Side-chain substitutions in a minibinder against a bacterial PRC-barrel domain-containing protein

The starting design was a 90-residue helical minibinder that lay against a bacterial PRC-barrel domain-containing protein, mainly through its second and third helices and the loops leading into them. All structures and binding outcomes described here were computed, and none was measured in an experiment.

Target sequence: MYLSLKTLKNLPVVTKNGQFLGKIREIEMEAETQNISRYFVASNQMVKRLTSKELIIAAVQVLSIDNEKMVVEDNLVKEEEMIKQAAAI

Starting binder sequence: MRSKEEVKKLFEELAEVMAEKLGPKIPYETINIARNFDEWPNVLKLGFAIIAKKKYGKKSPKIRRLAEEIIEDLKRRVREERRRKKKKKQ

Here is the predicted structure of the unmutated complex.
Amino acid sequence: MYLSLKTLKNLPVVTKNGQFLGKIREIEMEAETQNISRYFVASNQMVKRLTSKELIIAAVQVLSIDNEKMVVEDNLVKEEEMIKQAAAI
Amino acid sequence: MRSKEEVKKLFEELAEVMAEKLGPKIPYETINIARNFDEWPNVLKLGFAIIAKKKYGKKSPKIRRLAEEIIEDLKRRVREERRRKKKKKQ
Repeated sequence: MYLSLKTLKNLPVVTKNGQFLGKIREIEMEAETQNISRYFVASNQMVKRLTSKELIIAAVQVLSIDNEKMVVEDNLVKEEEMIKQAAAI
Repeated sequence: MRSKEEVKKLFEELAEVMAEKLGPKIPYETINIARNFDEWPNVLKLGFAIIAKKKYGKKSPKIRRLAEEIIEDLKRRVREERRRKKKKKQ
């Protein structure tokens, strides 16, 4: 299967548990191998942050991709938990 | 006490070891913090380092050691930030 750049841009990204993370905005290719190394996903309200609005997904974290969606691991660390841990010390 | 650049390098090293040990299970925040270090508040970077130590430090002495070094430096900076906020309210 071949996926065009037009198909990849705005492709929905979901976790293996069905959580919608956002849509692909950009990709990063390793020039030496021409393999896609990273996907930059414009997040919705579920990944709002004090910092950058994009999730960075490494190619190894992608479980499947087709012309309808990209399915990825569910490996988010919640901002609330980071704040809680910092407050404890 | 390390400079900001030295703490950033420790975070990059932590990200590299975590990628090696965790593979596809690496938290997305690891790469984002390492790539955008100056954009992340110190309180969030500190919280992440504590979580990394707690979740992965038993499995990997390298992760534990790097996280502890990062925590030591960032803890001091976060405490100073909190102290400055208190002075502004007085």

On binder helix 2, Tyr28 nestled among target Ile57, Gln61, Asn75 and Leu76, Glu29 rested on target Leu76 and Val77, and Ile31, Asn32 and Arg35 lay over the target strands around Arg38 and Ile56. On helix 3, Leu44, Leu46, Phe48, Ile50 and Ile51 met the target's C-terminal stretch from Glu79 to Ile89, whose tip also touched binder helix 4. This binder was the first working design, meaning the best so far, on which each trial was built.

In trial 1, the predicted affinity of P27M+N36G+F48K fell far below that of the working design. Binder Pro27 had rested on target Val77, Asn36 had grazed target Ile56, and Phe48 had lain against target Met82. The variant could not be placed reliably on the target. A charge in place of the phenyl ring was a plausible cause, but the three substitutions were not separated.

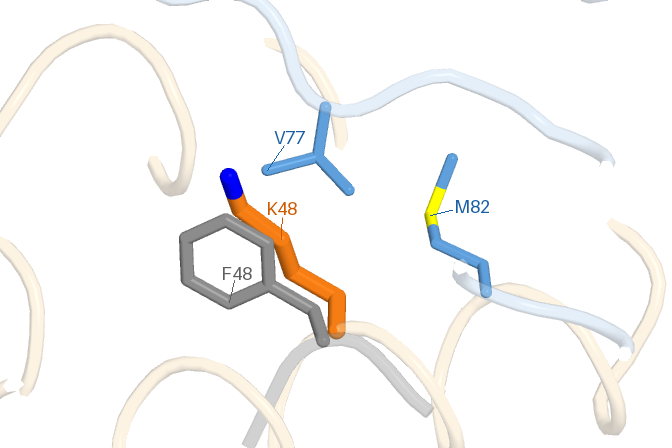
F48K near target Val77 and Met82, with the old side chain in gray, the new one in orange and target residues in blue. Here and below, any dashes link polar atoms that lie close in one sampled model; the text goes by what most predictions agree on, which may be fewer bonds.

Swapped into the working design in trial 2, I26V left predicted binding about the same. This loop residue hydrogen-bonded to target Gln61 through its backbone, which may explain why a shorter side chain was tolerated. Valine kept that bond and added one to target Asn75, but it was not carried forward.

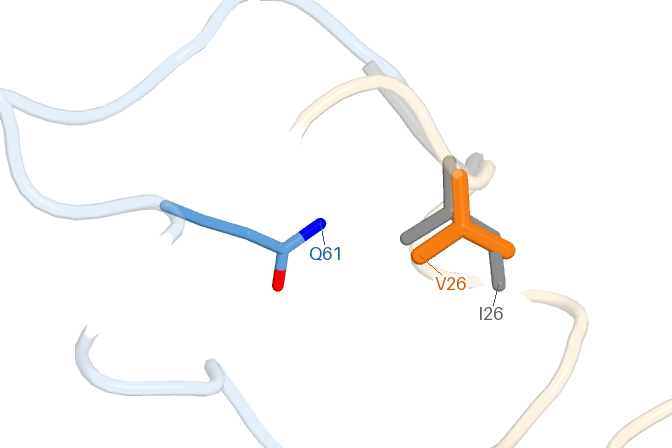
I26V beside target Gln61.

Introducing I50W+K75I+R82L in trial 3 lowered the computed affinity. On helix 3, Trp50 kept the contacts with target Gln85 and Ile89 and hydrogen-bonded to Gln85, while binder Lys54 lost its own bond to that residue. On helix 4, Ile75 still touched target Ile89, but Leu82 gave up arginine's hydrogen bond to the backbone of target Ala86. No single substitution could be blamed.

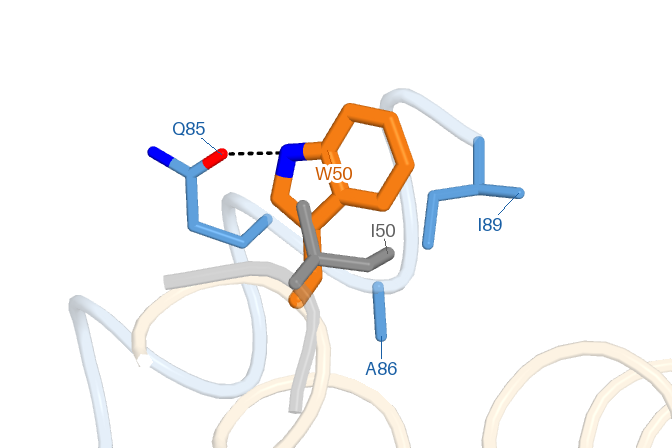
I50W with target Gln85, Ala86 and Ile89.

The P24K+E29D+P41A variant of trial 4 was predicted to be about as good a binder as the working design, which stayed unchanged. Lys24 added loop contacts with target Val60 and Gln61. The shorter Asp29 lost the hydrogen bond to the backbone of target Val77, and Ala41 only brushed target Leu50. Gains and losses may have cancelled.

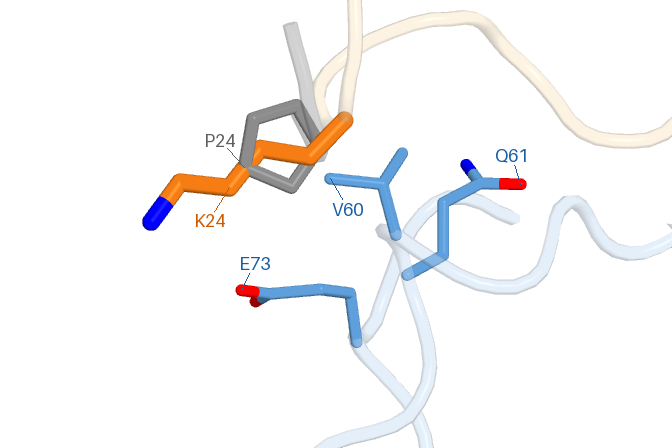
P24K with target Val60, Gln61 and Glu73.

In trial 5, Y28A produced looser modelled binding than the working design. Besides filling its niche, the tyrosine had hydrogen-bonded to the backbones of target Glu73 and Asn75. Alanine scarcely reached target Leu55, Ile56 and Ile57, and binder Pro24 also lost its backbone bond to target Asn75. The site appeared to need a large ring that could both pack and hydrogen-bond.

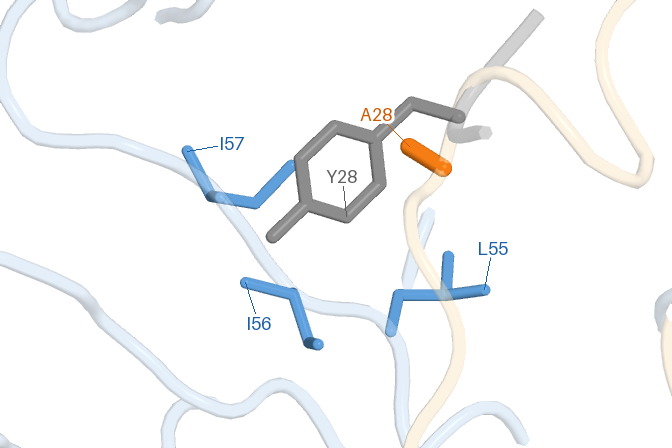
Y28A near target Leu55, Ile56 and Ile57, with the old binder laid onto the new pose.

With L44R in trial 6, predicted affinity diminished. The helix 3 leucine had sat against target Leu50, Glu79 and Ile83. Arginine formed a salt bridge with target Glu79 and touched Thr51, but left both hydrophobic partners, and binder Pro41 came off target Leu50 too. The ion pair apparently did not repay the lost nonpolar packing.

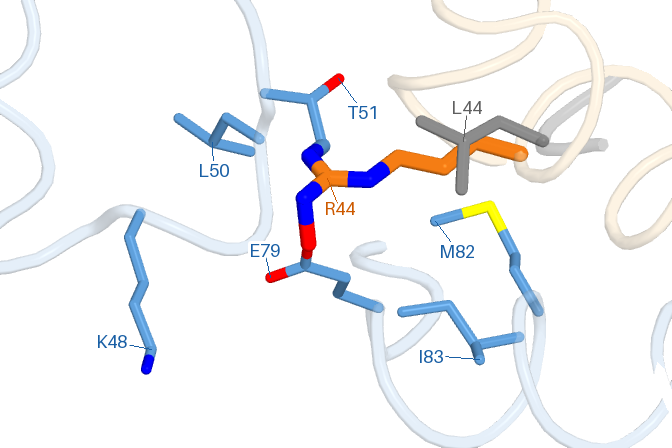
L44R among target Leu50, Thr51, Glu79 and Ile83.

Placed in the working design in trial 7, L44R+F48V+I51A severely impaired predicted binding. Alongside the arginine, it shrank two helix 3 side chains that had covered target Met82, with Ile51 also reaching target Glu81 and Gln85. No dependable bound arrangement emerged. The drop exceeded that of L44R alone, suggesting that bulk at binder position 48, 51 or both mattered.

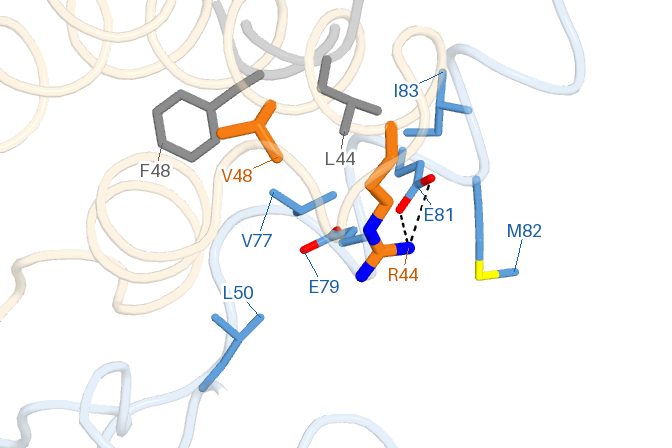
L44R and F48V with target Leu50, Val77, Glu79, Met82 and Ile83.

Introducing I26E+Y28R+E29A in trial 8 sharply lowered the expected affinity. The original residues, around the start of helix 2, had held target Gln61, Glu73 and Asn75 through Val77 by packing and hydrogen bonds. The new complex was too uncertain for its contacts to be read. Losing Tyr28 probably contributed, given trial 5, but its share was unknown.

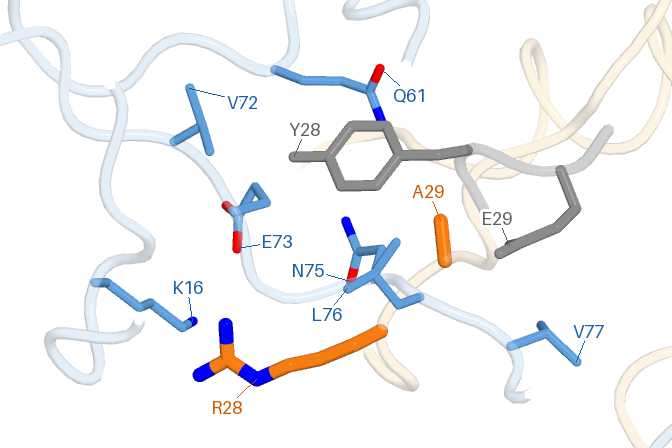
Y28R and E29A near target Gln61, Glu73, Asn75, Leu76 and Val77, with the variant laid onto the earlier design's pose.

In trial 9, the R82L variant was modelled as binding about as well as the working design and was not kept. The helix 4 hydrogen bond to the backbone of target Ala86 disappeared, and leucine found no lasting partner. That bond therefore seemed dispensable, pointing to the other substitutions, or the combination, as the source of the loss in trial 3.

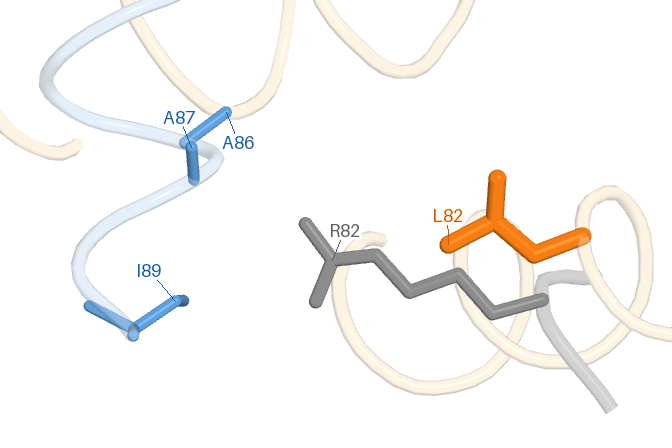
R82L near target Ala86, Ala87 and Ile89.

R35K, compared with the working design in trial 10, gave roughly equivalent predicted binding. On helix 2, arginine had formed a salt bridge with target Glu28 and touched target Phe40 and Ile56. Lysine retained only the Ile56 contact and still sat near the like charge of target Arg38. The salt bridge seemed to add little, though arginine stayed in the design.

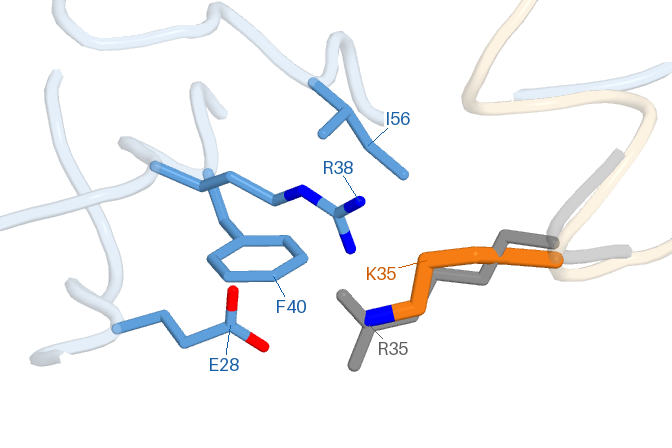
R35K with target Glu28, Arg38, Phe40 and Ile56.

Predicted affinity was retained with R79K in trial 11, and the working design stood. This helix 4 arginine had only skimmed target Ile89, and lysine made no persistent contact, as suited a position at the margin of the interface.

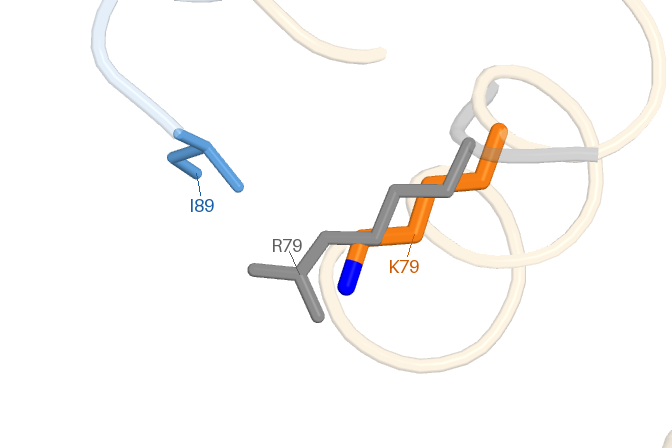
R79K near target Ile89.

Swapped in for trial 12, R35Y did not appreciably alter computed binding and was not adopted. Tyrosine lay against target Arg38, Phe40 and Ile56, removing both the salt bridge to target Glu28 and the positive charge beside Arg38. These effects may have offset each other, or the position may simply have been permissive.

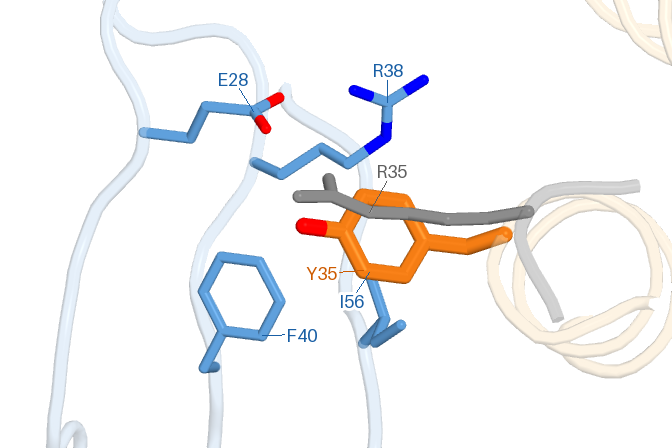
R35Y with target Glu28, Arg38, Phe40 and Ile56.

Introducing R35F+L44V+R82V in trial 13 reduced the predicted affinity. Phe35 stayed on target Phe40 and Ile56 without the salt bridge, and Val82 had no stable partner. Val44 touched target Glu79, Met82 and Ile83 but no longer reached Leu50. Since binder positions 35 and 82 had tolerated other substitutions, the shortened residue 44 was the likeliest cause, although it was not tested alone.

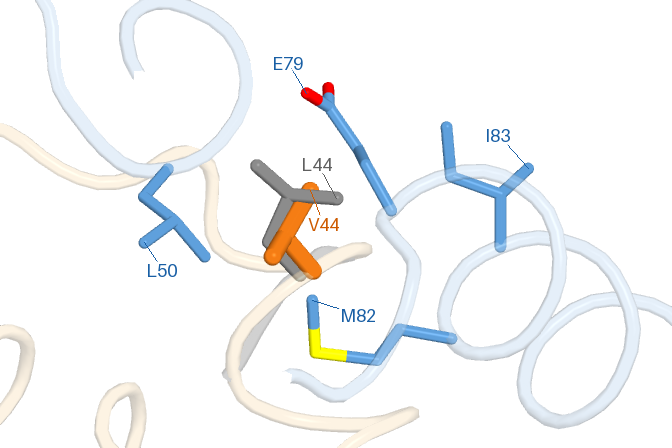
L44V among target Leu50, Glu79, Met82 and Ile83.

The I31E variant of trial 14 was predicted to be a better binder than the working design. Isoleucine on helix 2 had leaned on target Arg38 and Ile56. Glutamate preserved both contacts and added a salt bridge to Arg38, so the gain probably came from matching a charge without giving up that packing. Binder Arg35 and Arg82 lost some contacts, at positions already seen to be tolerant. I31E was carried forward into the working design.

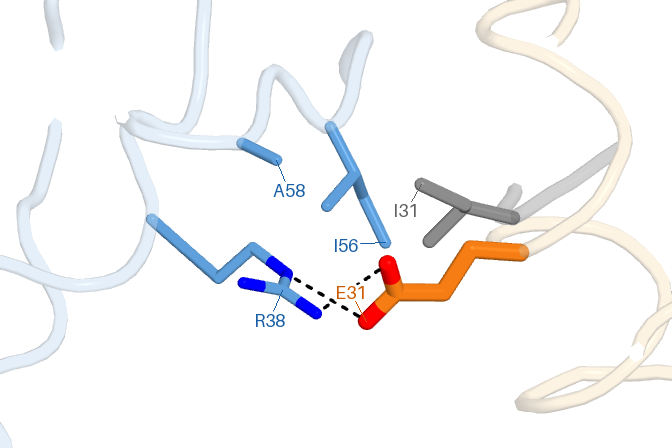
I31E with target Arg38, Ile56 and Ala58.

In trial 15, P24S+E29N+W40Y produced looser computed binding than the updated working design. Ser24 touched target Val60 but lacked the backbone bonds that proline now made to target Gln61 and Asn75. Asn29 held on to target Val77 but lost Leu76, and the loop residue Tyr40 kept target Thr51 but lost Met82. Any of these losses could have contributed.

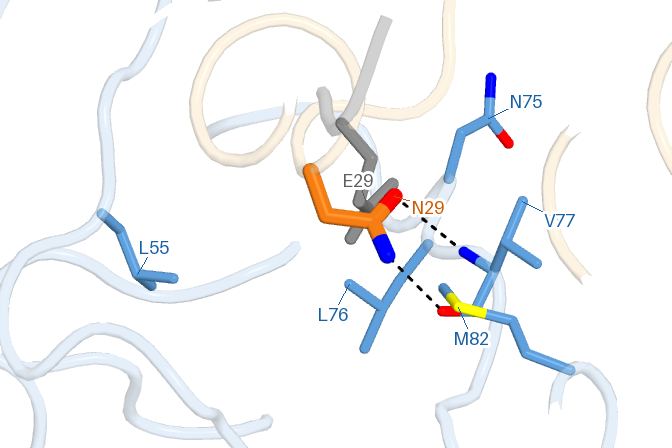
E29N, as part of the triple substitution, near target Asn75, Leu76, Val77 and Met82.

With L44E in trial 16, expected affinity diminished. In the working design, leucine contacted target Leu50, Thr51, Glu79, Met82 and Ile83. Glutamate gained a salt bridge to target Lys53, but of the former partners it kept only the like-charged Glu79. Both charges had now fared poorly here despite forming salt bridges, which suggested a need for a hydrophobic side chain.

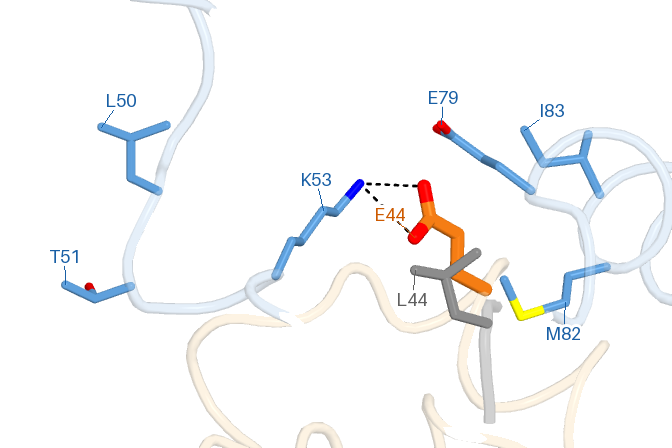
L44E among target Leu50, Lys53, Glu79, Met82 and Ile83.

Placed in the working design in trial 17, F48A greatly impaired predicted binding. Without the helix 3 ring that had lain on target Met82, the binder had no trustworthy position on the target. That contact alone hardly explained so large a loss, and the ring may also have braced the binder's own fold.

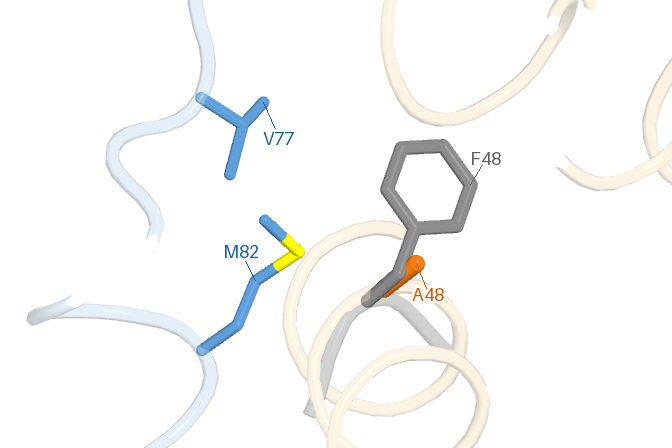
F48A near target Val77 and Met82, with the variant laid onto the earlier design's pose.

Introducing E29N alone in trial 18 lowered the modelled affinity. Asparagine kept the hydrogen bond to the backbone of target Val77 but left Leu76, and binder Lys25 stopped resting against target Glu73. Lost reach was an incomplete explanation, because the similarly short aspartate had been tolerated in trial 4. Either the negative charge mattered, or the accompanying substitutions had compensated there.

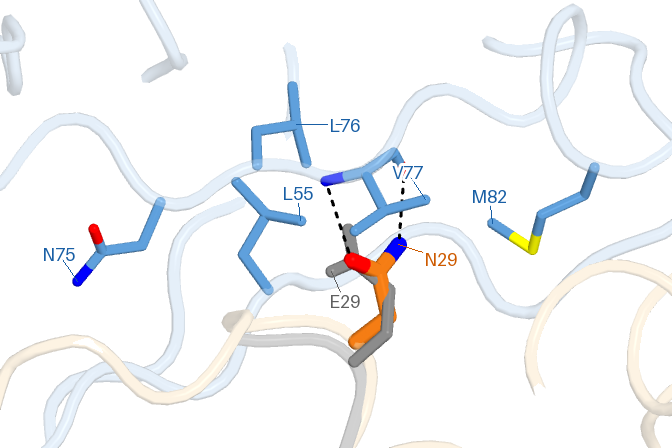
E29N with target Leu55, Asn75, Leu76 and Val77.

In trial 19, the P24S+W40Y+I50V variant was predicted to bind better than the working design, and all three substitutions were kept. Ser24 retained the backbone bonds to target Gln61 and Asn75 and lay against both Val60 and Gln61. Tyr40 traded target Met82 for Lys53, while Val50 still met target Gln85 and Ile89. Elsewhere, binder Glu29 reached target Met82, and binder Asn32 gained contact with target Leu55 and a hydrogen bond to the Ile56 backbone. No substitution could be credited individually, though the result fitted E29N having been a liability in trial 15.

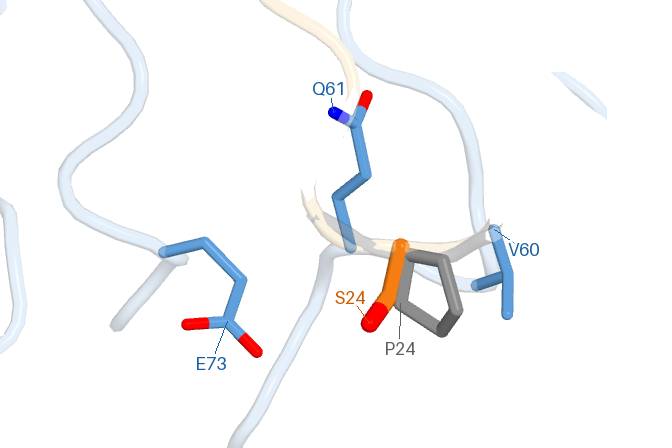
P24S with target Val60, Gln61 and Glu73.

The best design overall thus carried P24S+I31E+W40Y+I50V. It was predicted to bind far better than the starting design, with a confidently modelled interface.

Final binder sequence: MRSKEEVKKLFEELAEVMAEKLGSKIPYETENIARNFDEYPNVLKLGFAVIAKKKYGKKSPKIRRLAEEIIEDLKRRVREERRRKKKKKQ

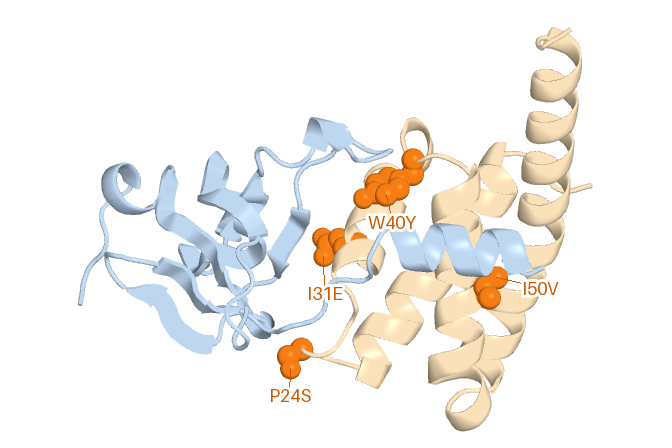
The whole final complex, with the target in pale blue, the binder in pale orange and the side chains that differ from the start as orange spheres.

The predictions favored a binder anchored in two places. On helix 2, they favored tyrosine at position 28, packed near target Ile57 and Leu76 and hydrogen-bonded to the target backbone, with glutamate at 29 beside target Val77 and glutamate at 31 paired with target Arg38. On helix 3, they favored hydrophobic side chains: phenylalanine at 48 against target Met82, leucine at 44 spanning target Leu50 and Ile83, and possibly isoleucine at 51. Binder Ser24, Tyr40 and Val50 were favored as a set, while positions 26, 35, 79 and 82 tolerated the single substitutions tried.

The predictions argued against cutting binder Tyr28 or Phe48 down to alanine, placing either charge at 44, or using asparagine at 29. A new salt bridge appeared to help where the residue's existing packing survived, and did not compensate where hydrophobic contacts were lost.